# Substitutions in a nanobody designed against a ubiquitin related modifier 1 family protein

The target was a ubiquitin related modifier 1 family protein from Ruminiclostridium papyrosolvens.

Target sequence: MVNVEVSKAICDIGTRQIENSNITISEMLNLLSQESEVFRRNVFTEENEISSHILIFVNSSDYRAKGGADYVLNDNDDIKILALLGGG

Starting nanobody, numbered sequentially along the chain: QVQLQESGGGLVQAGGSLRLSCAASGSTSSIKTYGWYRQAPGKQRELVAVILNTGIMYADSVKGRFTISRDNAKNTVYLQMDSLRPEDTAVYYCNANTGVGRGVKYWGQGTQVTVSS

Computed backbone of the complex, before any changes:
Amino acid sequence: MVNVEVSKAICDIGTRQIENSNITISEMLNLLSQESEVFRRNVFTEENEISSHILIFVNSSDYRAKGGADYVLNDNDDIKILALLGGG
Amino acid sequence: QVQLQESGGGLVQAGGSLRLSCAASGSTSSIKTYGWYRQAPGKQRELVAVILNTGIMYADSVKGRFTISRDNAKNTVYLQMDSLRPEDTAVYYCNANTGVGRGVKYWGQGTQVTVSS
């Protein structure tokens, strides 16, 4: 099971758990988008790419250090999705 | 085009079980996600469960009581609902989506689930 925390700066999802964790970060973001249109609009560009204003951490490491959107989730992964403020 | 047909709704006493089915037909190979949503009178439609590939996510209110599954050979998605409560009373909708952002969303016509106390 994977725990996902979404910053309130993005939307009101809060925390979610994903069962059967053999999916990618990209697929995880698609699952969260099914619940919240606001999440989808804030996280993805019109070209369906992850916005440059979004930070994603896998167990405290930036997801890009783990192979990016193709990283396959493992059981007990902690995912945090944040909005970048001020920089970028 | 994709068509979705829900079945399995009905009246059940609290603590009981129901199994909803959603048969998908048409261009089903383009579907990325299947989900179940529900809407009670006067409330917004809310996600109940969604499946993409092998990944599954549930609403907190149904976790541990409901199970989503799919049979790809039959193009059918199921929602097993156990330990039903009166607050689960709603019209349940099957949903399919071909993608994020630019995908097409398909909805069934809904099936009523009524849980009596």

All structures and binding outcomes here were predicted by computation, and none was measured.

## 1. Leu52 and Tyr58

Changing the binder's CDR2 leucine 52 to methionine and tyrosine 58 to arginine was predicted to impair binding. Met52 kept leucine's contacts with target Glu27, Asn30 and Leu31, while Arg58 replaced aromatic packing against target Glu19 with a salt bridge. The charge pair may have been worth less than the ring, but either substitution could have been responsible. The starting design remained the parent.

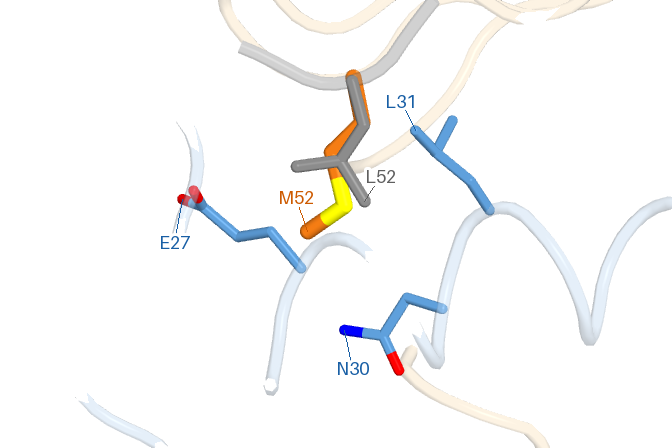
Binder leucine 52 (gray) to methionine (orange), with target Glu27, Asn30 and Leu31 (blue). Only one of the repeated predictions is pictured each time, with dashes for its possible hydrogen bonds; some don't hold up in repeat predictions, and the text doesn't count them.

## 2. Val50 and Arg102

Valine 50 to leucine in CDR2, with arginine 102 to asparagine in CDR3, gave a predicted loss. Val50 had rested against target Leu31 and Gln34, and Arg102 had hydrogen-bonded to the backbone of target Glu46. The mutant could not be placed reliably, leaving the cause unclear, and was dropped.

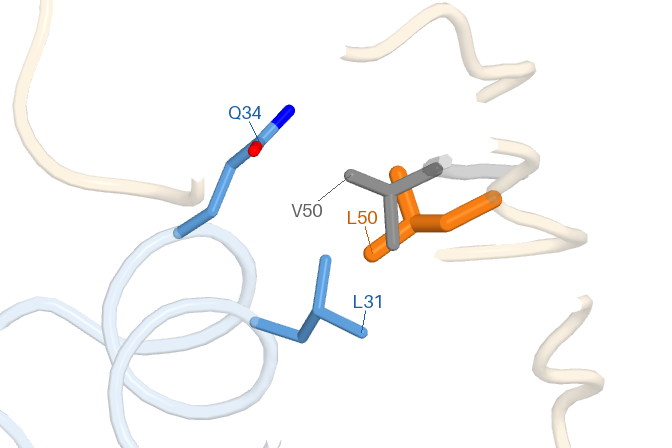
Binder valine 50 to leucine, with target Leu31 and Gln34.

## 3. Met57

Changing methionine 57 to arginine in CDR2 was expected to hurt greatly. Met57 had lain against target Arg16 and Leu32. No dependable pose emerged for the mutant, but a positive charge would plausibly be unwelcome between another arginine and a hydrophobic side chain. Methionine stayed.

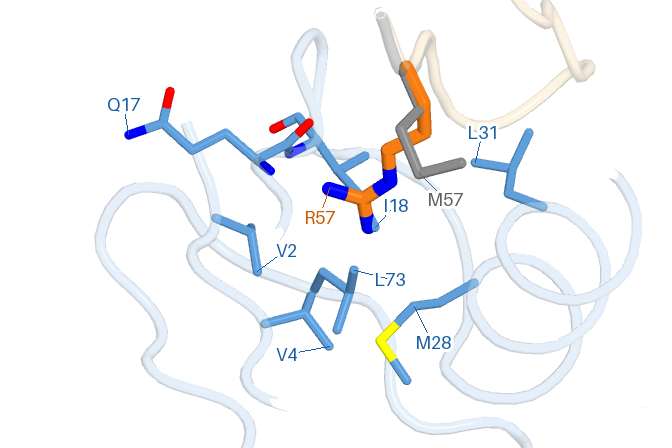
Binder methionine 57 to arginine, overlaid on the parent's pose, with target residues including Gln17, Ile18, Met28 and Leu31.

## 4. Gly55

Glycine 55 to arginine in CDR2 brought a large predicted loss and was rejected. Gly55 had grazed target Ile18, Glu19, Asn20, Ile23 and Leu31, where a strand, a loop and a helix met. Arginine may have been too large for that corner, although its contacts could not be established.

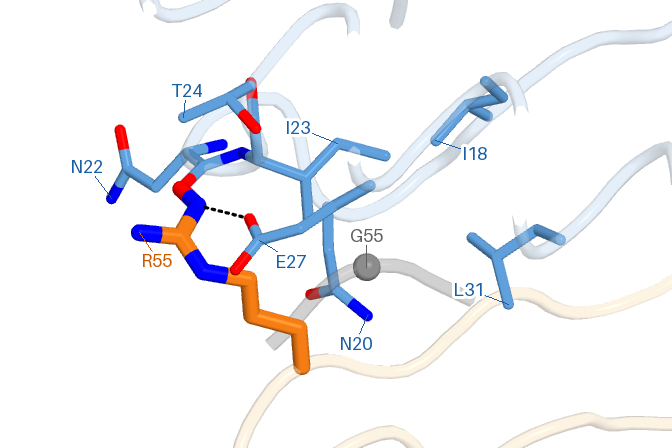
Binder glycine 55 to arginine, with target residues including Ile18, Asn20, Ile23 and Glu27.

## 5. Gly55

Changing glycine 55 to tyrosine was predicted to impair binding severely. Glycine's light contacts gave way to an uncertain pose, and the parent was kept. Since tyrosine is neutral, bulk seemed a likelier shared explanation than charge.

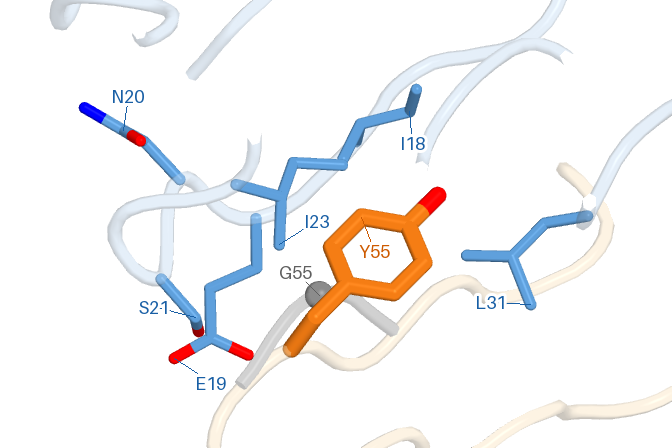
Binder glycine 55 to tyrosine, with target residues including Ile18, Asn20, Ile23 and Leu31.

## 6. Arg102

Arginine 102 to tyrosine in CDR3 left predicted binding about the same. In place of arginine's hydrogen bond to the target Glu46 backbone, Tyr102 lay against target Arg40, Thr45 and Glu46, hydrogen-bonding to Arg40 and, through its own backbone, to target Asn48. The added contacts brought no evident advantage, and Arg102 stayed.

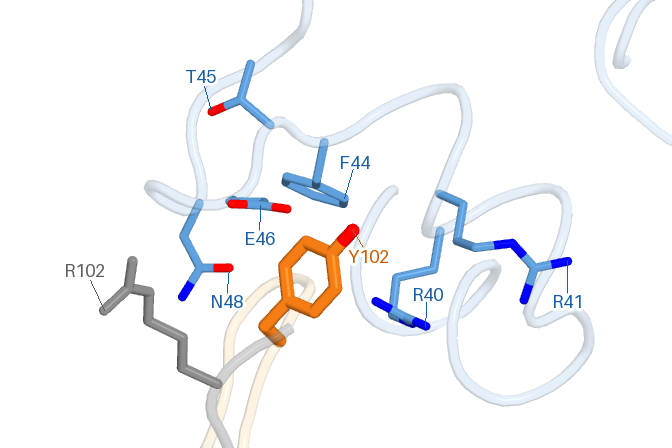
Binder arginine 102 to tyrosine, with target residues including Arg40, Thr45, Glu46 and Asn48.

## 7. Gly99

Glycine 99 to asparagine in CDR3 was expected neither to help nor to hurt. Glycine had only brushed target Gln34, and asparagine found no consistent partner, which probably explained the indifference. It was not adopted.

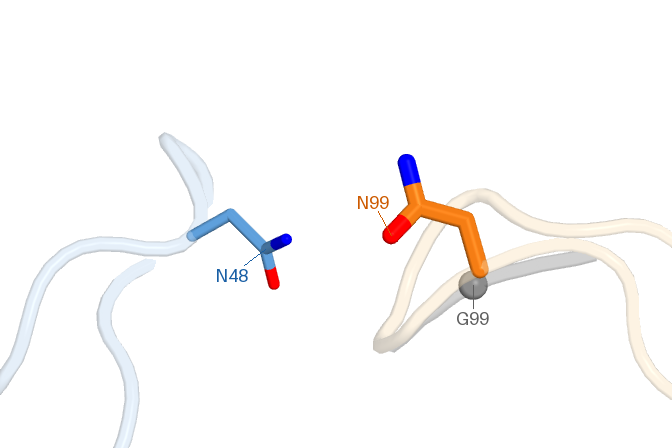
Binder glycine 99 to asparagine, with target Asn48.

## 8. Asn97

Changing asparagine 97 to glutamine in CDR3 made little predicted difference. The longer amide lost asparagine's packing against target Gln34 but kept the hydrogen bond, apparently an adequate replacement. The parent was unchanged.

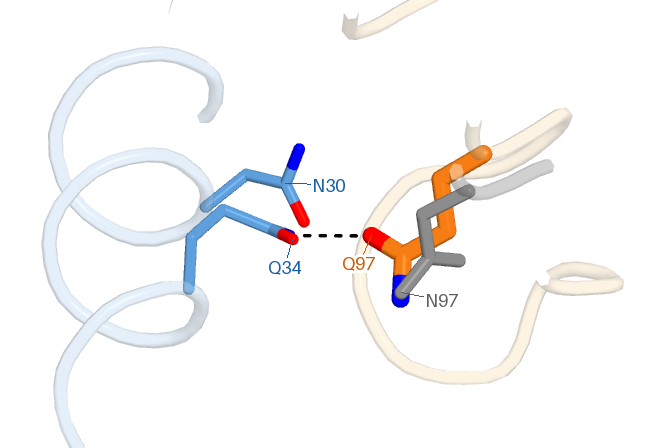
Binder asparagine 97 to glutamine, with target Asn30 and Gln34.

## 9. Gly55 and Gly101

Combining glycine 55 to arginine with glycine 101 to methionine produced a large predicted loss. Gly101, in CDR3, had lightly touched target Arg40 and Asn48, and the mutant had no trustworthy placement. Arg55 alone had already been very costly, so little could be learned about Met101. Neither was kept.

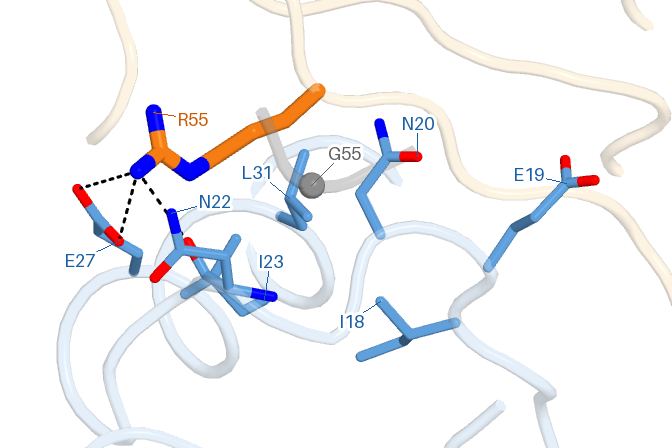
Binder glycine 55 to arginine, with target residues including Glu19, Asn20, Ile23 and Glu27.

## 10. Tyr58 and Gly101

Tyrosine 58 to tryptophan, with glycine 101 to proline, was predicted to improve binding greatly. Where Tyr58 had leaned on target Glu19, Trp58 hydrogen-bonded to it and paired backbone to backbone with target Gln17. Pro101 replaced glycine's glancing contacts with packing against target Asn30, Ser33 and Arg40. Better strand pairing and a stiffer CDR3 may both have contributed, but their shares could not be separated.

Elsewhere, binder Thr33 gained a hydrogen bond to target Gln34, and binder Ile56 and Met57 settled against target Glu19 and Ile18, respectively. Binder Tyr37 and Val50 lost their contacts with target Gln34, and binder Asn53 its bond to target Glu27. This mutant became the parent.

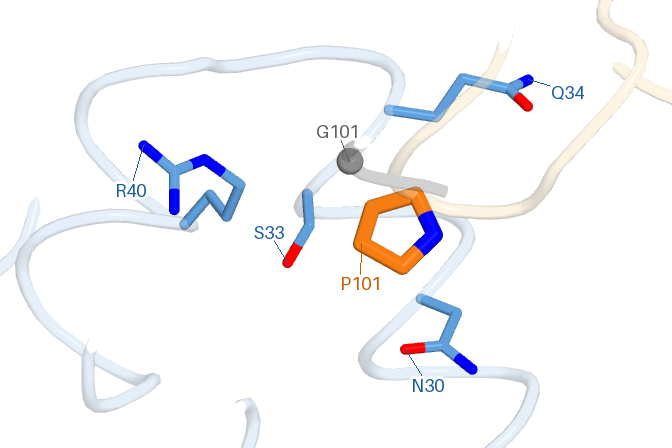
Binder glycine 101 to proline, with the old binder overlaid on the new pose, beside target Asn30, Ser33, Gln34 and Arg40.

## 11. Leu52 and Ile56

Leucine 52 to arginine and isoleucine 56 to phenylalanine, both in CDR2, were together expected to hurt badly. Leu52 had contacted target Glu27 and Leu31, while Ile56 had both packed and paired backbones with target Glu19. Charge beside Leu31 or crowding along the strand could have been responsible, but the mutant's pose was too uncertain to tell. Both were discarded.

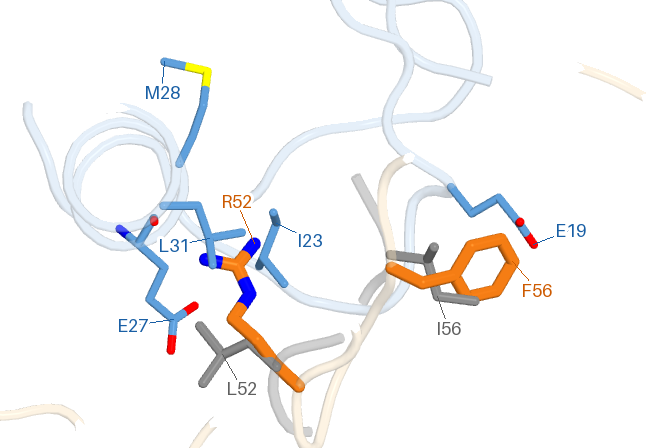
Binder leucine 52 to arginine and isoleucine 56 to phenylalanine, overlaid on the parent's pose, with target Glu19, Ile23, Glu27, Met28 and Leu31.

## 12. Ala59 and Lys105

Alanine 59 to tyrosine in CDR2, with lysine 105 to arginine in CDR3, led to a large predicted loss. Ala59 had just reached target Arg16, and Lys105 had hydrogen-bonded to the target Gln34 backbone. Both replacements added bulk, but without a reliable model the cause stayed unresolved. The parent stood.

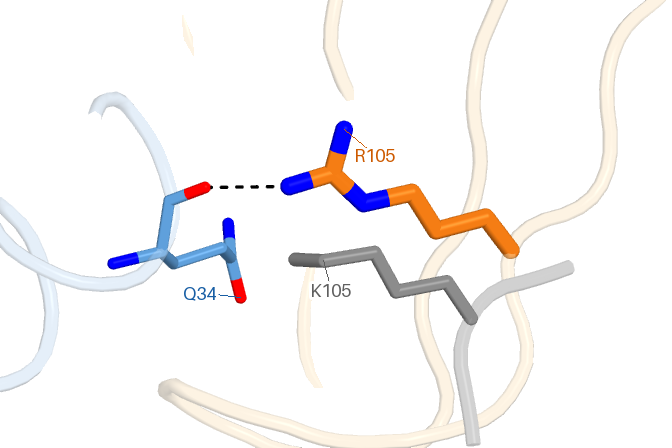
Binder lysine 105 to arginine, with target Gln34.

## 13. Trp58 and Asn97

Changing tryptophan 58 to leucine and asparagine 97 to threonine was predicted to impair binding. Leu58 touched target Glu19 but lacked tryptophan's hydrogen bonds, and Thr97 scarcely reached target Gln34. Some starting contacts returned, while binder Asp60 and Lys63 lost contacts with target Gln17, and binder Thr33 lost its bond to Gln34. A looser hold on the strand was one plausible cause. Neither substitution was retained.

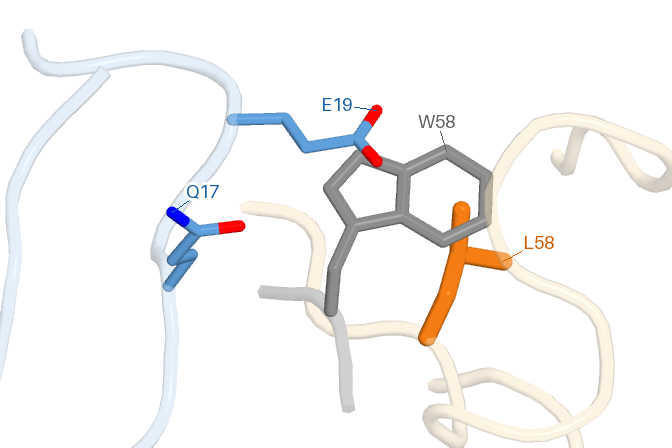
Binder tryptophan 58 to leucine, with target Gln17 and Glu19.

## 14. Val50 and Ala59

Valine 50 to asparagine, with alanine 59 to threonine, was expected to hurt substantially and was rejected. Valine had sat against target Leu31, whereas Asn50 only skimmed Leu31 and Gln34. Thr59, like alanine, hardly met target Arg16. Binder Leu52 and Val100 also lost packing against target Glu27 and Leu31, respectively. A polar amide may have suited this hydrophobic spot poorly, though Thr59 could have contributed.

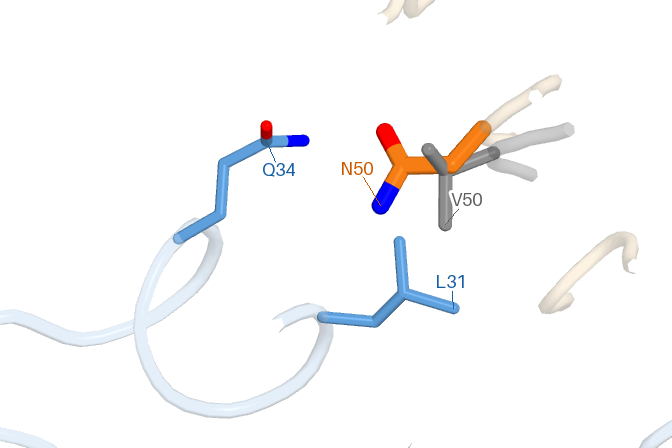
Binder valine 50 to asparagine, with target Leu31 and Gln34.

## 15. Leu52

Leucine 52 to phenylalanine yielded a predicted gain. Phe52 kept the contact with target Leu31 and exchanged target Glu27 for Ser21 and Ile23, while binder Val50 lost its packing against Leu31. The broad ring probably covered the nonpolar surface between loop and helix better. It was carried into the new parent.

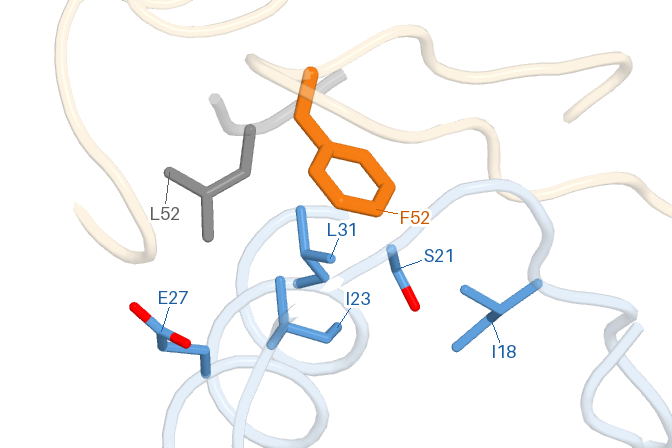
Binder leucine 52 to phenylalanine, with target Ile18, Ser21, Ile23, Glu27 and Leu31.

## 16. Pro101

Changing proline 101 to tyrosine was predicted to impair binding. Proline had fitted against target Asn30 and Ser33, whereas tyrosine lay against target Asn48. Added packing between binder Trp58 and target Glu19 apparently did not compensate. Proline stayed, its helix contacts or rigidity seemingly useful.

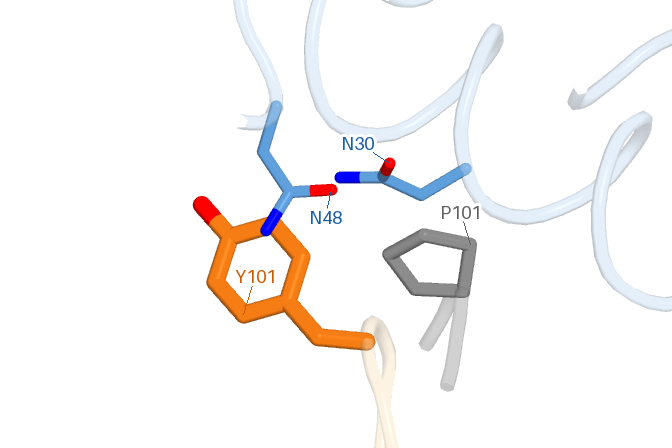
Binder proline 101 to tyrosine, with the old binder overlaid on the new pose, beside target Asn30 and Asn48.

## 17. Gly55

Glycine 55 to valine was expected to help. In this parent, Gly55 had paired backbones with target Asn20. Val55 instead nestled against target Ile23, while the backbone of binder Thr54 took up a bond to Asn20 and binder Phe52 left target Ser21. A compact hydrophobic group apparently fitted where arginine and tyrosine had not, although those were tried in an earlier parent. Valine was kept.

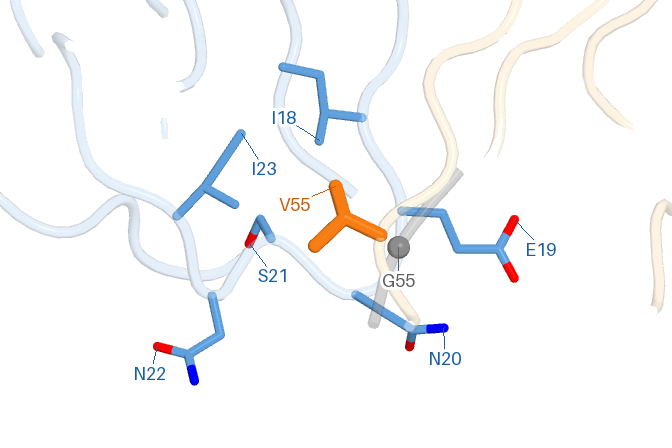
Binder glycine 55 to valine, with target residues Ile18 through Ile23.

## What the predictions favored

The best design carried leucine 52 to phenylalanine, glycine 55 to valine, tyrosine 58 to tryptophan and glycine 101 to proline. It showed a large predicted gain over the start, with a confidently modelled interface.

Final sequence: QVQLQESGGGLVQAGGSLRLSCAASGSTSSIKTYGWYRQAPGKQRELVAVIFNTVIMWADSVKGRFTISRDNAKNTVYLQMDSLRPEDTAVYYCNANTGVPRGVKYWGQGTQVTVSS

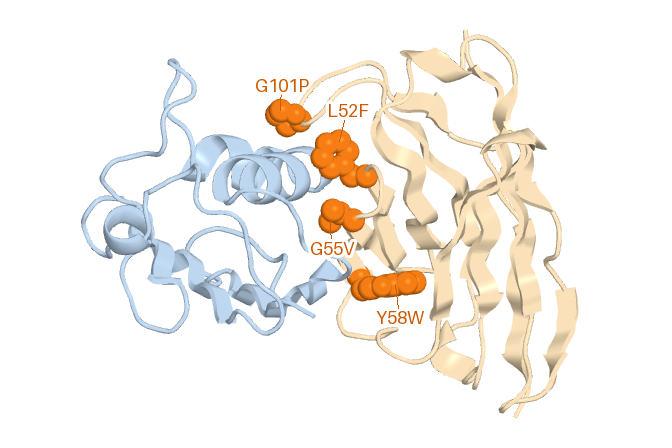
The final complex, with the target pale blue, the binder pale orange and the side chains that differ from the start as orange spheres.

The predictions favored a CDR2 that paired with the target's strand and covered the neighboring hydrophobic surface. Binder Ile56 and Trp58 made backbone hydrogen bonds to target Glu19 and Gln17, with a large aromatic hydrogen-bond donor apparently suiting position 58. Target Ile18, Ile23, Leu31 and Leu32 were best served by nonpolar binder side chains: an aromatic ring at 52, a small branched group at 55 and methionine at 57.

Along the target's helix, the favored arrangement placed binder Val100 against Asn30 and Leu31, and compact, rigid Pro101 against Asn30 and Ser33. The binder's polar Thr33, Asn97 and Lys105 surrounded target Gln34. The single substitutions tried at binder positions 97, 99 and 102 made little predicted difference.

The predictions argued against bulky residues at binder position 55, arginine at 57 and tyrosine at 101. Paired substitutions also cast doubt, less directly, on arginine at 52, nonaromatic residues at 58, replacing Val50 and enlarging Ala59. Overall, they favored well-sized hydrophobic side chains and preserved backbone pairing, while an added salt bridge or hydrogen bond did not guarantee a gain.